# Fitting a nanobody to an acidic, partly hydrophobic toxin surface

This site poses a problem of mixed chemistry. The target, a toxin from a Gemmatimonadaceae bacterium, presents acidic side chains beside leucines, isoleucines and a tryptophan, on helices flanked by a strand. A binder must cover the greasy surface without stranding the neighboring charges away from water. All structures and outcomes here are computed rather than measured, so read every effect on binding as a prediction.

Target sequence: MLLTYVLSSVARDDLLSIWAFTADRWDEDQADVYIDAIIVRFAWLTRNAGLWHERSELGDGIHSYPEESHVIIFRAVDAKLQIIRVPHASMDLDQHVP

Starting nanobody: DVQLVESGGGSVQAGGSLRLSCAASGRTSRLKVMAWFRQAPGKEREFVVAILLSGGLTSYADSVKGRFTISVDNAKDTVYLQMNSLKPEDTAVYYCAATRFSTTSESLMRYWGLGTQVTVSS

This is the structural model for those sequences.
Amino acid sequence: MLLTYVLSSVARDDLLSIWAFTADRWDEDQADVYIDAIIVRFAWLTRNAGLWHERSELGDGIHSYPEESHVIIFRAVDAKLQIIRVPHASMDLDQHVP
Amino acid sequence: DVQLVESGGGSVQAGGSLRLSCAASGRTSRLKVMAWFRQAPGKEREFVVAILLSGGLTSYADSVKGRFTISVDNAKDTVYLQMNSLKPEDTAVYYCAATRFSTTSESLMRYWGLGTQVTVSS
Repeated sequence: MLLTYVLSSVARDDLLSIWAFTADRWDEDQADVYIDAIIVRFAWLTRNAGLWHERSELGDGIHSYPEESHVIIFRAVDAKLQIIRVPHASMDLDQHVP
Repeated sequence: DVQLVESGGGSVQAGGSLRLSCAASGRTSRLKVMAWFRQAPGKEREFVVAILLSGGLTSYADSVKGRFTISVDNAKDTVYLQMNSLKPEDTAVYYCAATRFSTTSESLMRYWGLGTQVTVSS
């Protein structure tokens, strides 16, 4: 069965913050490209479960995958990929994963 | 800075057809996807169909595949939803949505219309 993905409200807020930061630093076109790459990766992850990085230290069933300067934190729930957070790769994940 | 206006809703008997329109105005040049969602009373809003504005790639919910067809007139920044073989289950408020990203996810739609009512009676 093909998985779909859903975003938590916090993950959506993470994307908005990333967009705002990128647009302020560079421009809206570059921000759109950067965010779109992350969003395309969500769909890719639903099709590539064998390539997920297990992160059980962050919680039961938690996985990660890097994209550019950020890390996608997610888990599979009821045939859906739940996108939990999208923190910067340099952040302490213990404090930012619910 | 983008406004979406739906039109074409109404009442029709089961088996009938309706054609919805969604006109986008404002700063539309960055839009990548336009989509239709619907919400029946007491139910969660659900995905119906989306189209990638460049290239025309479409994605349909299984419940409408073969009965609904989305199309786009890029010269007018307008998408159309042809709804054929309508069923009472299709009764809902239909919302046009749009985003600058390659997605069909409701949570990533940035712009929303106010909706148009479609009622299908048995």

Residues are numbered sequentially along each chain, not by an antibody scheme. At the start, the binder's Arg30 and Lys32 in CDR1 and Arg100 in CDR3 form salt bridges to the target's acidic patch of Glu28, Asp29, Asp32 and Asp36. Further along CDR3, Phe101 and Leu108 supply nonpolar contact, while Ser102 and Thr103 hydrogen-bond to the target's Asp36 and Tyr5, respectively. Each round makes substitutions in the running best and is compared with it.

## Round 1: positions 32 and 100

Changing the binder's lysine 32 to glutamine and arginine 100 to tryptophan probably impairs binding severely, according to the prediction. Lys32 had paired with the target's Asp36, and Arg100 with its Asp32. Neither replacement is charged, and the variant has no reliably modeled position on the target. Losing both salt bridges is a plausible cause, but the substitutions cannot be judged separately. The starting design remains the running best.

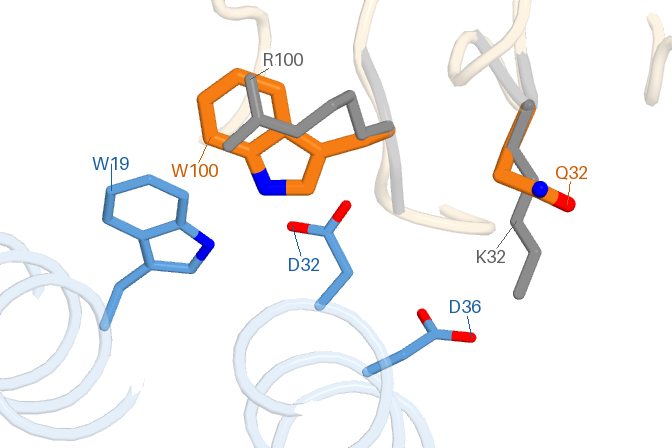
Lysine 32 to glutamine and arginine 100 to tryptophan, laid onto the earlier design's pose near target Trp19, Asp32 and Asp36, with old side chains gray, new ones orange and target residues blue. These views use one predicted model apiece and draw its polar contacts as dashes; the text goes by what most predictions agree on, which may be fewer bonds.

## Round 2: position 101

As a result of changing phenylalanine 101 to tryptophan in CDR3, predicted affinity increases. Phenylalanine lay against the target's Asp32, Ile35, Asp36 and Ile39. Tryptophan gives up Asp36 but reaches Trp19 and adds a hydrogen bond to Asp32. Its indole seems well suited to a mixed surface, offering a broad nonpolar face and an NH donor that phenylalanine lacks. Although the binder's Arg30 loses its salt bridge to Asp32, this variant becomes the running best.

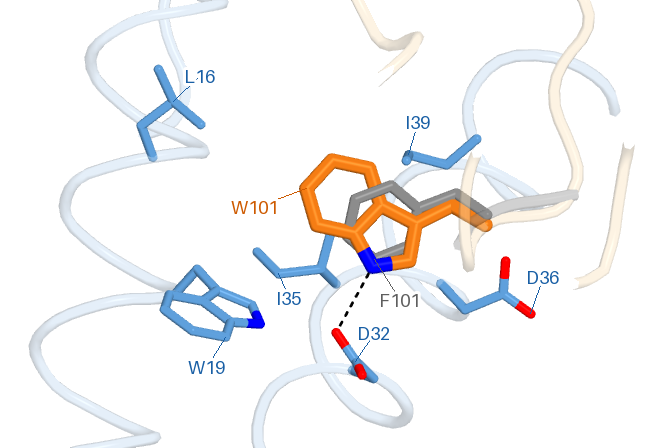
Phenylalanine 101 to tryptophan, with target Leu16, Trp19, Asp32, Ile35, Asp36 and Ile39.

## Round 3: positions 102 and 105

Put simply, changing serine 102 to threonine and serine 105 to lysine in CDR3 is expected to make this binder stick more tightly. Threonine preserves serine's backbone and side-chain hydrogen bonds to the target's Asp36, and its extra methyl group allows contact with Val40. Ser105 had no consistent partner, whereas lysine lies along the target's Tyr5 and hydrogen-bonds to its backbone. The binder's Trp101 also reaches target Leu16. Either substitution could drive the gain, and both are carried forward.

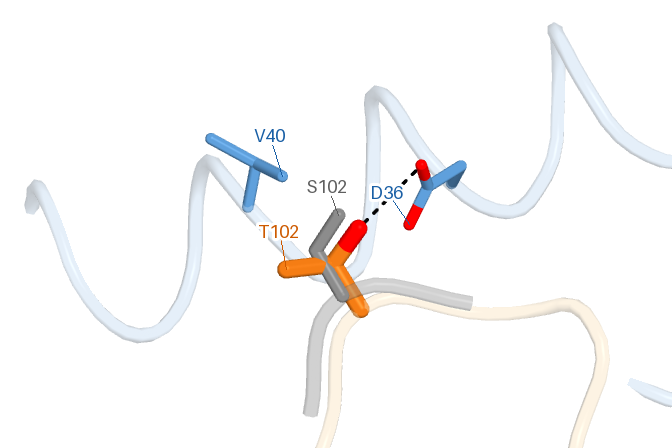
Serine 102 to threonine, with target Asp36 and Val40.

## Round 4: position 108

For leucine 108 to tyrosine in CDR3, the computed verdict is strongly detrimental. Leucine sat among the target's Leu7, Leu15 and Ile39. Tyrosine keeps the leucines but trades Ile39 for Arg12, suggesting that its long, polar-tipped ring fits this hollow poorly. The binder's Trp101 loses Leu16, and Ser107 loses a backbone hydrogen bond to Arg12. A new salt bridge from Arg100 to target Asp29 does not compensate, so leucine stays.

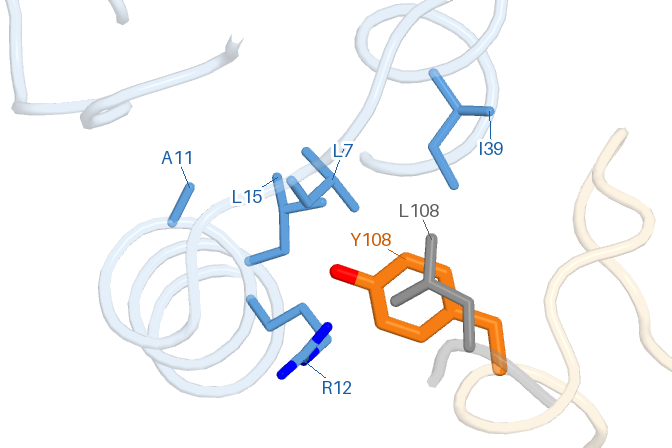
Leucine 108 to tyrosine, with target Leu7, Ala11, Arg12, Leu15 and Ile39.

## Round 5: position 110

The modeling indicates that arginine 110 to serine, in CDR3, probably impairs binding. Arginine only grazed the target's Trp19, and serine has no lasting contact. The binder's Trp101 gains target Asp36 but loses Leu16, while Leu108 loses Leu15. So light a contact hardly explains the result; arginine may help seat the loop or complement the target's negative charge. It is retained.

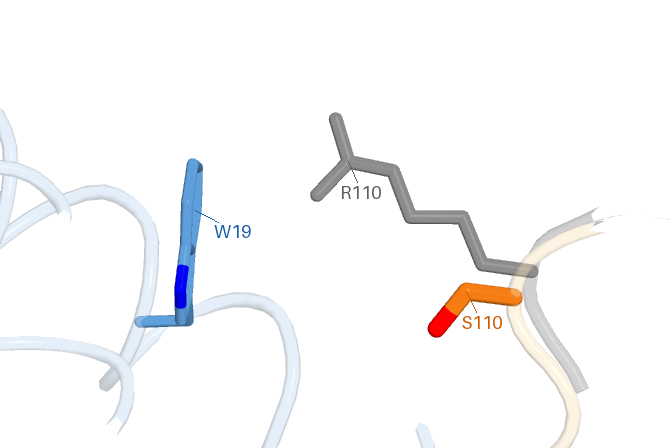
Arginine 110 to serine, with target Trp19.

## Round 6: position 107

With serine 107 changed to phenylalanine in CDR3, computed affinity decreases. The backbone hydrogen bond to the target's Arg12 gives way to ring contacts with Leu7 and Arg12. Meanwhile, the binder's Trp101 and Leu108 lose Leu16 and Leu15, respectively, and its Asp1 comes near the like-charged target Glu28. A side chain can disturb a backbone bond by moving the loop, which this bulky ring may do. Serine stays.

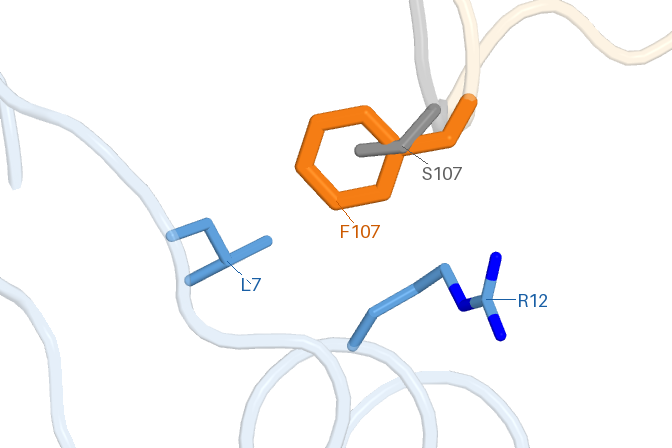
Serine 107 to phenylalanine, with target Leu7 and Arg12.

## Round 7: positions 108 and 110

In plain terms, leucine 108 to methionine together with arginine 110 to tryptophan is predicted to make the binder stick far less tightly. Methionine keeps the target's Leu7 and Ile39 but misses Leu15. Trp110 rests against target Trp19, which arginine only brushed, but the binder's Trp101 loses both Trp19 and its hydrogen bond to Asp32. Arg100 also sits less closely against Asp32. The binder's tryptophans may compete for the same surface, though methionine could share the blame. Neither substitution is kept.

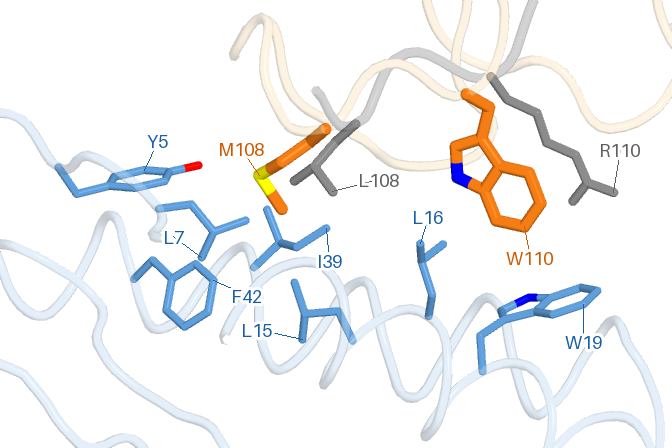
Leucine 108 to methionine and arginine 110 to tryptophan, with target Tyr5, Leu7, Leu15, Leu16, Trp19, Ile39 and Phe42.

## Round 8: position 108

The variant with leucine 108 to valine receives a predicted verdict of strongly detrimental. Leucine spanned the target's Leu7, Leu15 and Ile39, but with valine the complex cannot be placed with confidence. Valine is shorter and branches next to the backbone, so it may fail to reach into the hollow. Being hydrophobic is apparently not enough, and the running best stands.

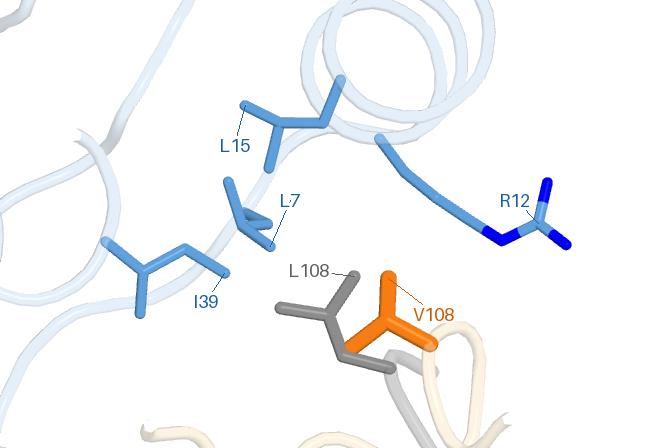
Leucine 108 to valine, with target Leu7, Arg12, Leu15 and Ile39.

## Round 9: positions 100 and 105

Changing arginine 100 to tyrosine and lysine 105 to aspartate probably makes no real difference to predicted binding. Tyrosine still touches the target's Asp32 but cannot form the salt bridge. Aspartate abandons target Tyr5 and just skims Leu7. These losses may be offset elsewhere, as the binder's Arg27 pairs with Asp29 and its Ser107 settles against Arg12. Neither Arg100 nor Lys105 appears indispensable, but both remain in the running best.

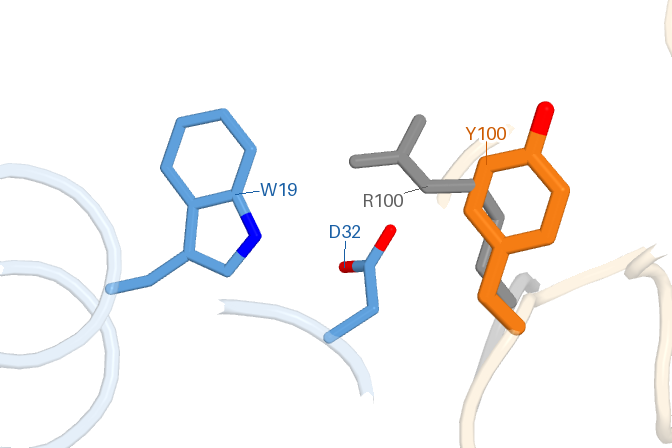
Arginine 100 to tyrosine, with target Trp19 and Asp32.

## Round 10: position 101

As a result of changing tryptophan 101 to leucine, modeled affinity decreases. Tryptophan covered the target's Leu16, Trp19, Asp32, Ile35 and Ile39 and hydrogen-bonded to Asp32. Leucine, smaller and without a side-chain donor, touches only Ile35 and Asp36. The binder's Ser107 also loses its bond to Arg12, and Leu108 loses Leu15 and Ile39, suggesting that the indole helps seat the whole loop. Tryptophan stays.

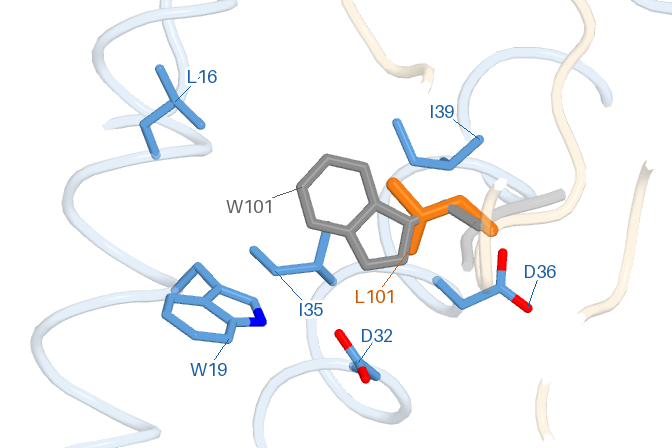
Tryptophan 101 to leucine, with target Leu16, Trp19, Asp32, Ile35, Asp36 and Ile39.

## Round 11: position 108

Put simply, leucine 108 to phenylalanine is expected to make this binder stick less tightly. The ring keeps the target's Leu7, Leu15 and Ile39 and adds Arg12, while the binder's Arg110 gains a salt bridge to Glu28. As with tyrosine, however, Trp101 loses Leu16 and Ser107 loses its bond to Arg12. An aromatic ring here seems to make room at its neighbors' expense, and the milder penalty may reflect the absence of tyrosine's hydroxyl. Leucine is retained.

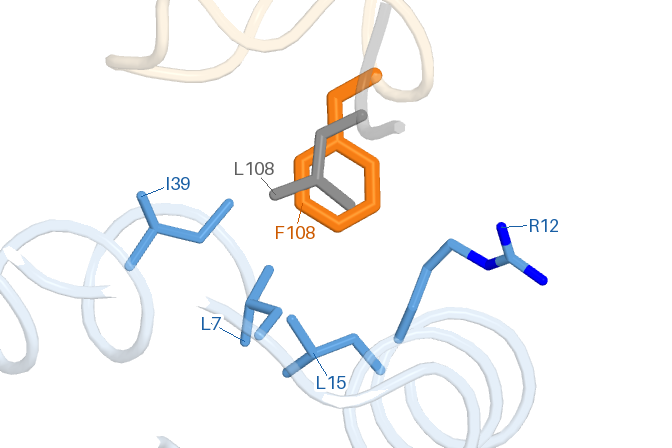
Leucine 108 to phenylalanine, with target Leu7, Arg12, Leu15 and Ile39.

## Round 12: position 105

For lysine 105 to proline, the modeled verdict is strongly detrimental. The hydrogen bond and packing with the target's Tyr5 disappear, and the binder's Leu108 loses Leu15. Aspartate also gave up Tyr5 in round 9 without a net penalty, albeit alongside another substitution. The likelier problem is therefore proline itself, which restricts the backbone and removes its NH. The running best is unchanged.

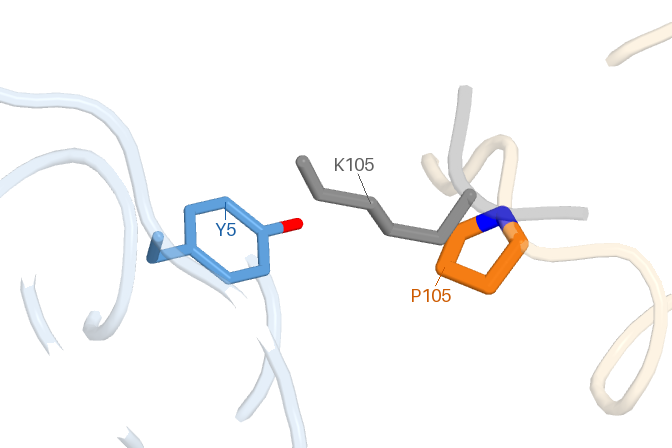
Lysine 105 to proline, with target Tyr5.

## Round 13: positions 101 and 102

Changing tryptophan 101 to phenylalanine and threonine 102 to serine probably impairs binding greatly, by the computed comparison. Both positions return to their starting residues. Phenylalanine picks up the target's Asp36 but loses Leu16, Trp19 and the hydrogen bond to Asp32. Serine holds its bonds to Asp36 but loses Val40. The binder's Ser107 and Leu108 also let go of Arg12 and Leu15, respectively. This agrees with round 2, though it does not isolate threonine's contribution. Trp101 and Thr102 stay.

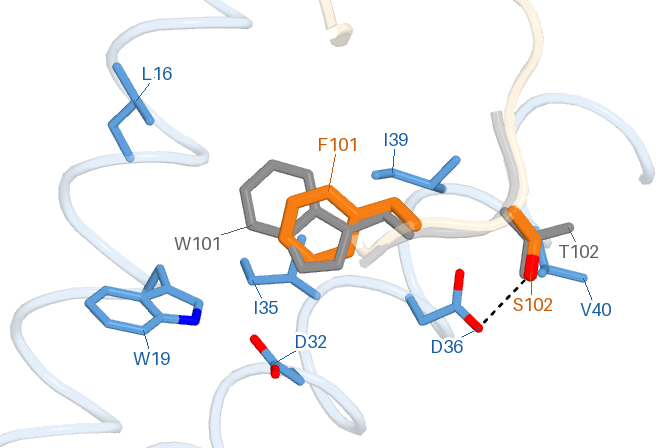
Tryptophan 101 to phenylalanine and threonine 102 to serine, with target Leu16, Trp19, Asp32, Ile35, Asp36, Ile39 and Val40.

## Round 14: position 105

After lysine 105 is changed to valine, predicted affinity holds roughly steady. Valine still lies against the target's Tyr5 but lacks lysine's hydrogen bond to that backbone. The binder's Trp101 loses packing with Asp32, and Leu108 with Leu15, at no evident net cost. Neither the charge nor the hydrogen bond at 105 seems essential. With no gain, lysine remains.

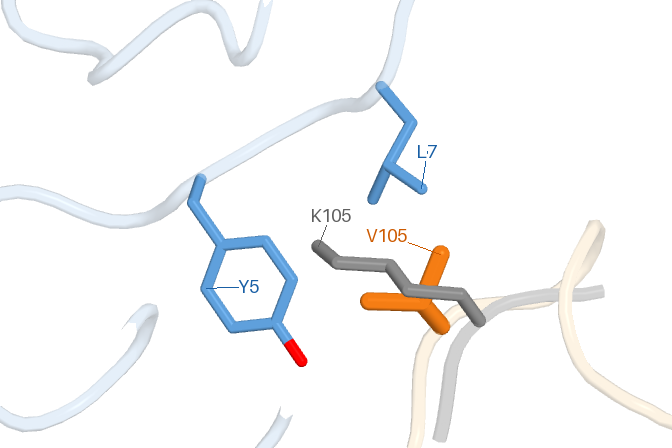
Lysine 105 to valine, with target Tyr5 and Leu7.

## Round 15: positions 102 and 105

In short, threonine 102 to arginine with lysine 105 to methionine is predicted to loosen the binder's grip. Arginine touches the target's Asp36 and Val40 and keeps the backbone hydrogen bond, but it loses threonine's side-chain bond without forming a salt bridge. Methionine spreads over target Tyr5, Val6 and Leu7 in place of lysine's hydrogen bond, and the binder's Leu108 loses Leu15 and Ile39. Since 105 tolerates valine, arginine is the likelier cause, though this is untested. Neither is kept.

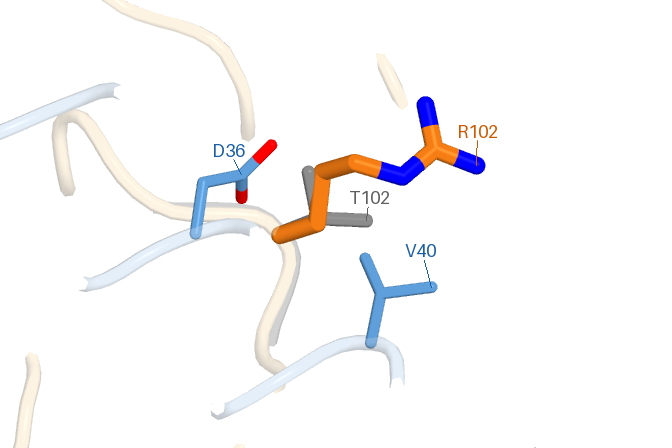
Threonine 102 to arginine, with target Asp36 and Val40.

## Round 16: positions 30 and 57

For arginine 30 to lysine in CDR1 combined with leucine 57 to alanine in CDR2, the computed verdict is beneficial. Lysine preserves the positive charge and the salt bridge to the target's Asp29. Position 57 has no persistent target contact before or after. The contacts do not explain the gain or show which substitution supplies it. Both enter the running best.

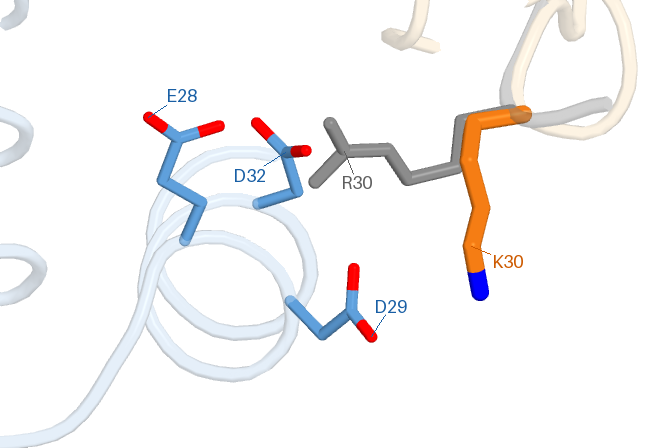
Arginine 30 to lysine, with target Glu28, Asp29 and Asp32.

## Round 17: positions 30 and 108

Changing lysine 30 to valine and leucine 108 to glutamate probably does great harm to predicted binding. Lys30 had paired with the target's Asp29, and Leu108 had nestled against Leu7 and Ile39; the variant has no dependable binding arrangement. Valine removes a charge partner, while glutamate would bring a carboxylate into nonpolar surroundings. The earlier sensitivity of 108 points toward glutamate, without clearing valine. The running best stands.

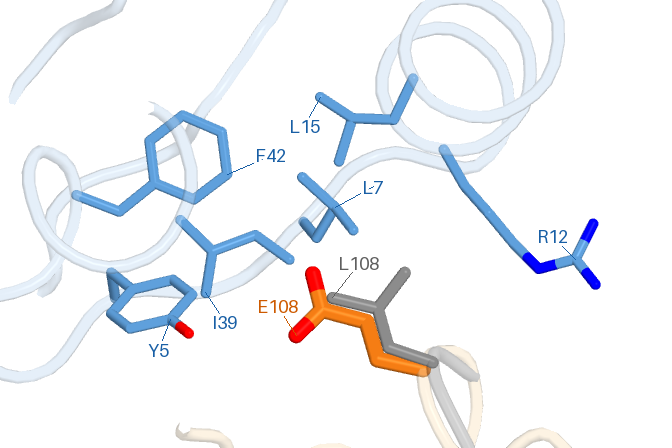
Leucine 108 to glutamate, laid onto the earlier design's pose, with target Tyr5, Leu7, Arg12, Leu15, Ile39 and Phe42.

## Round 18: position 33

With valine 33 changed to alanine in CDR1, expected affinity holds about level. Neither side chain makes sustained contact with the target, so trimming this residue appears to leave the interface undisturbed. Valine stays in the running best.

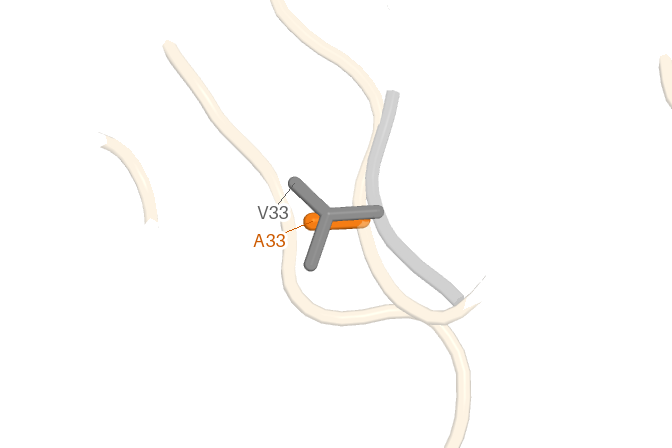
Valine 33 to alanine, with no target residue close enough to be drawn.

## Round 19: position 52

Put simply, leucine 52 to tyrosine in CDR2 is predicted to make this binder stick more tightly. Neither residue engages the target consistently. Elsewhere, the binder's Lys105 gains a hydrogen bond to target Thr4, and Arg110 gains a salt bridge to Asp32. The effect seems indirect, perhaps through the ring supporting CDR3, although the contacts do not reveal how. Tyrosine is carried forward.

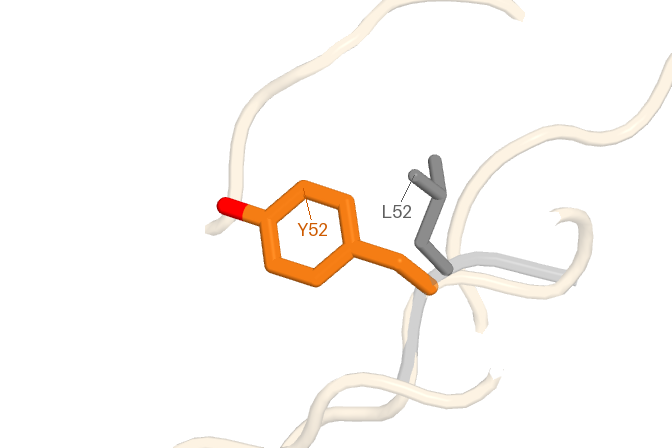
Leucine 52 to tyrosine, with no target residue close enough to be drawn.

## The resulting design

The round 19 variant is the best overall, with a confidently modeled interface and predicted binding far better than the start's. Its substituted residues are Lys30, Tyr52, Ala57, Trp101, Thr102 and Lys105.

Final nanobody: DVQLVESGGGSVQAGGSLRLSCAASGRTSKLKVMAWFRQAPGKEREFVVAIYLSGGATSYADSVKGRFTISVDNAKDTVYLQMNSLKPEDTAVYYCAATRWTTTKESLMRYWGLGTQVTVSS

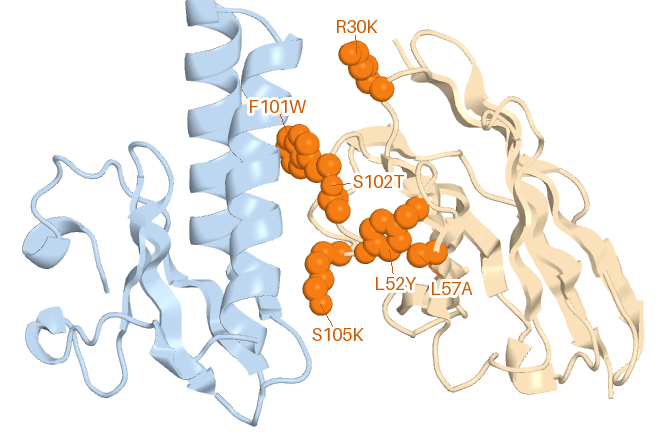
The whole final complex, with the target pale blue, the binder pale orange and side chains that differ from the start as orange spheres.

## What this target wants from a binder

The predictions favor a CDR3 anchored at binder positions 101 and 108. Tryptophan suits 101, covering the target's Leu16, Trp19, Ile35 and Ile39 while hydrogen-bonding to Asp32. Leucine suits 108, against target Leu7 and Ile39, and every variant replacing it fares worse.

Around these anchors, the models favor small hydroxyl-bearing residues: binder Thr102 at target Asp36, Thr103 at Tyr5, and Ser107, whose backbone bonds to Arg12. Positive charge complements the acidic patch, with binder Lys32 meeting Asp36, Arg100 meeting Glu28, Asp29 and Asp32, and Arg110 meeting Asp32, although not every salt bridge appears necessary. Position 105 accepts lysine or valine against target Tyr5, and Tyr52 seems to help without direct contact.

The predictions argue against proline at binder position 105, a smaller side chain at 101, aromatic bulk at 107 or 108, and shortening 108 or 110. They also caution against replacing Lys32 and Arg100 together with neutral residues. Throughout, a new contact is worth judging by what it costs the rest of the loop.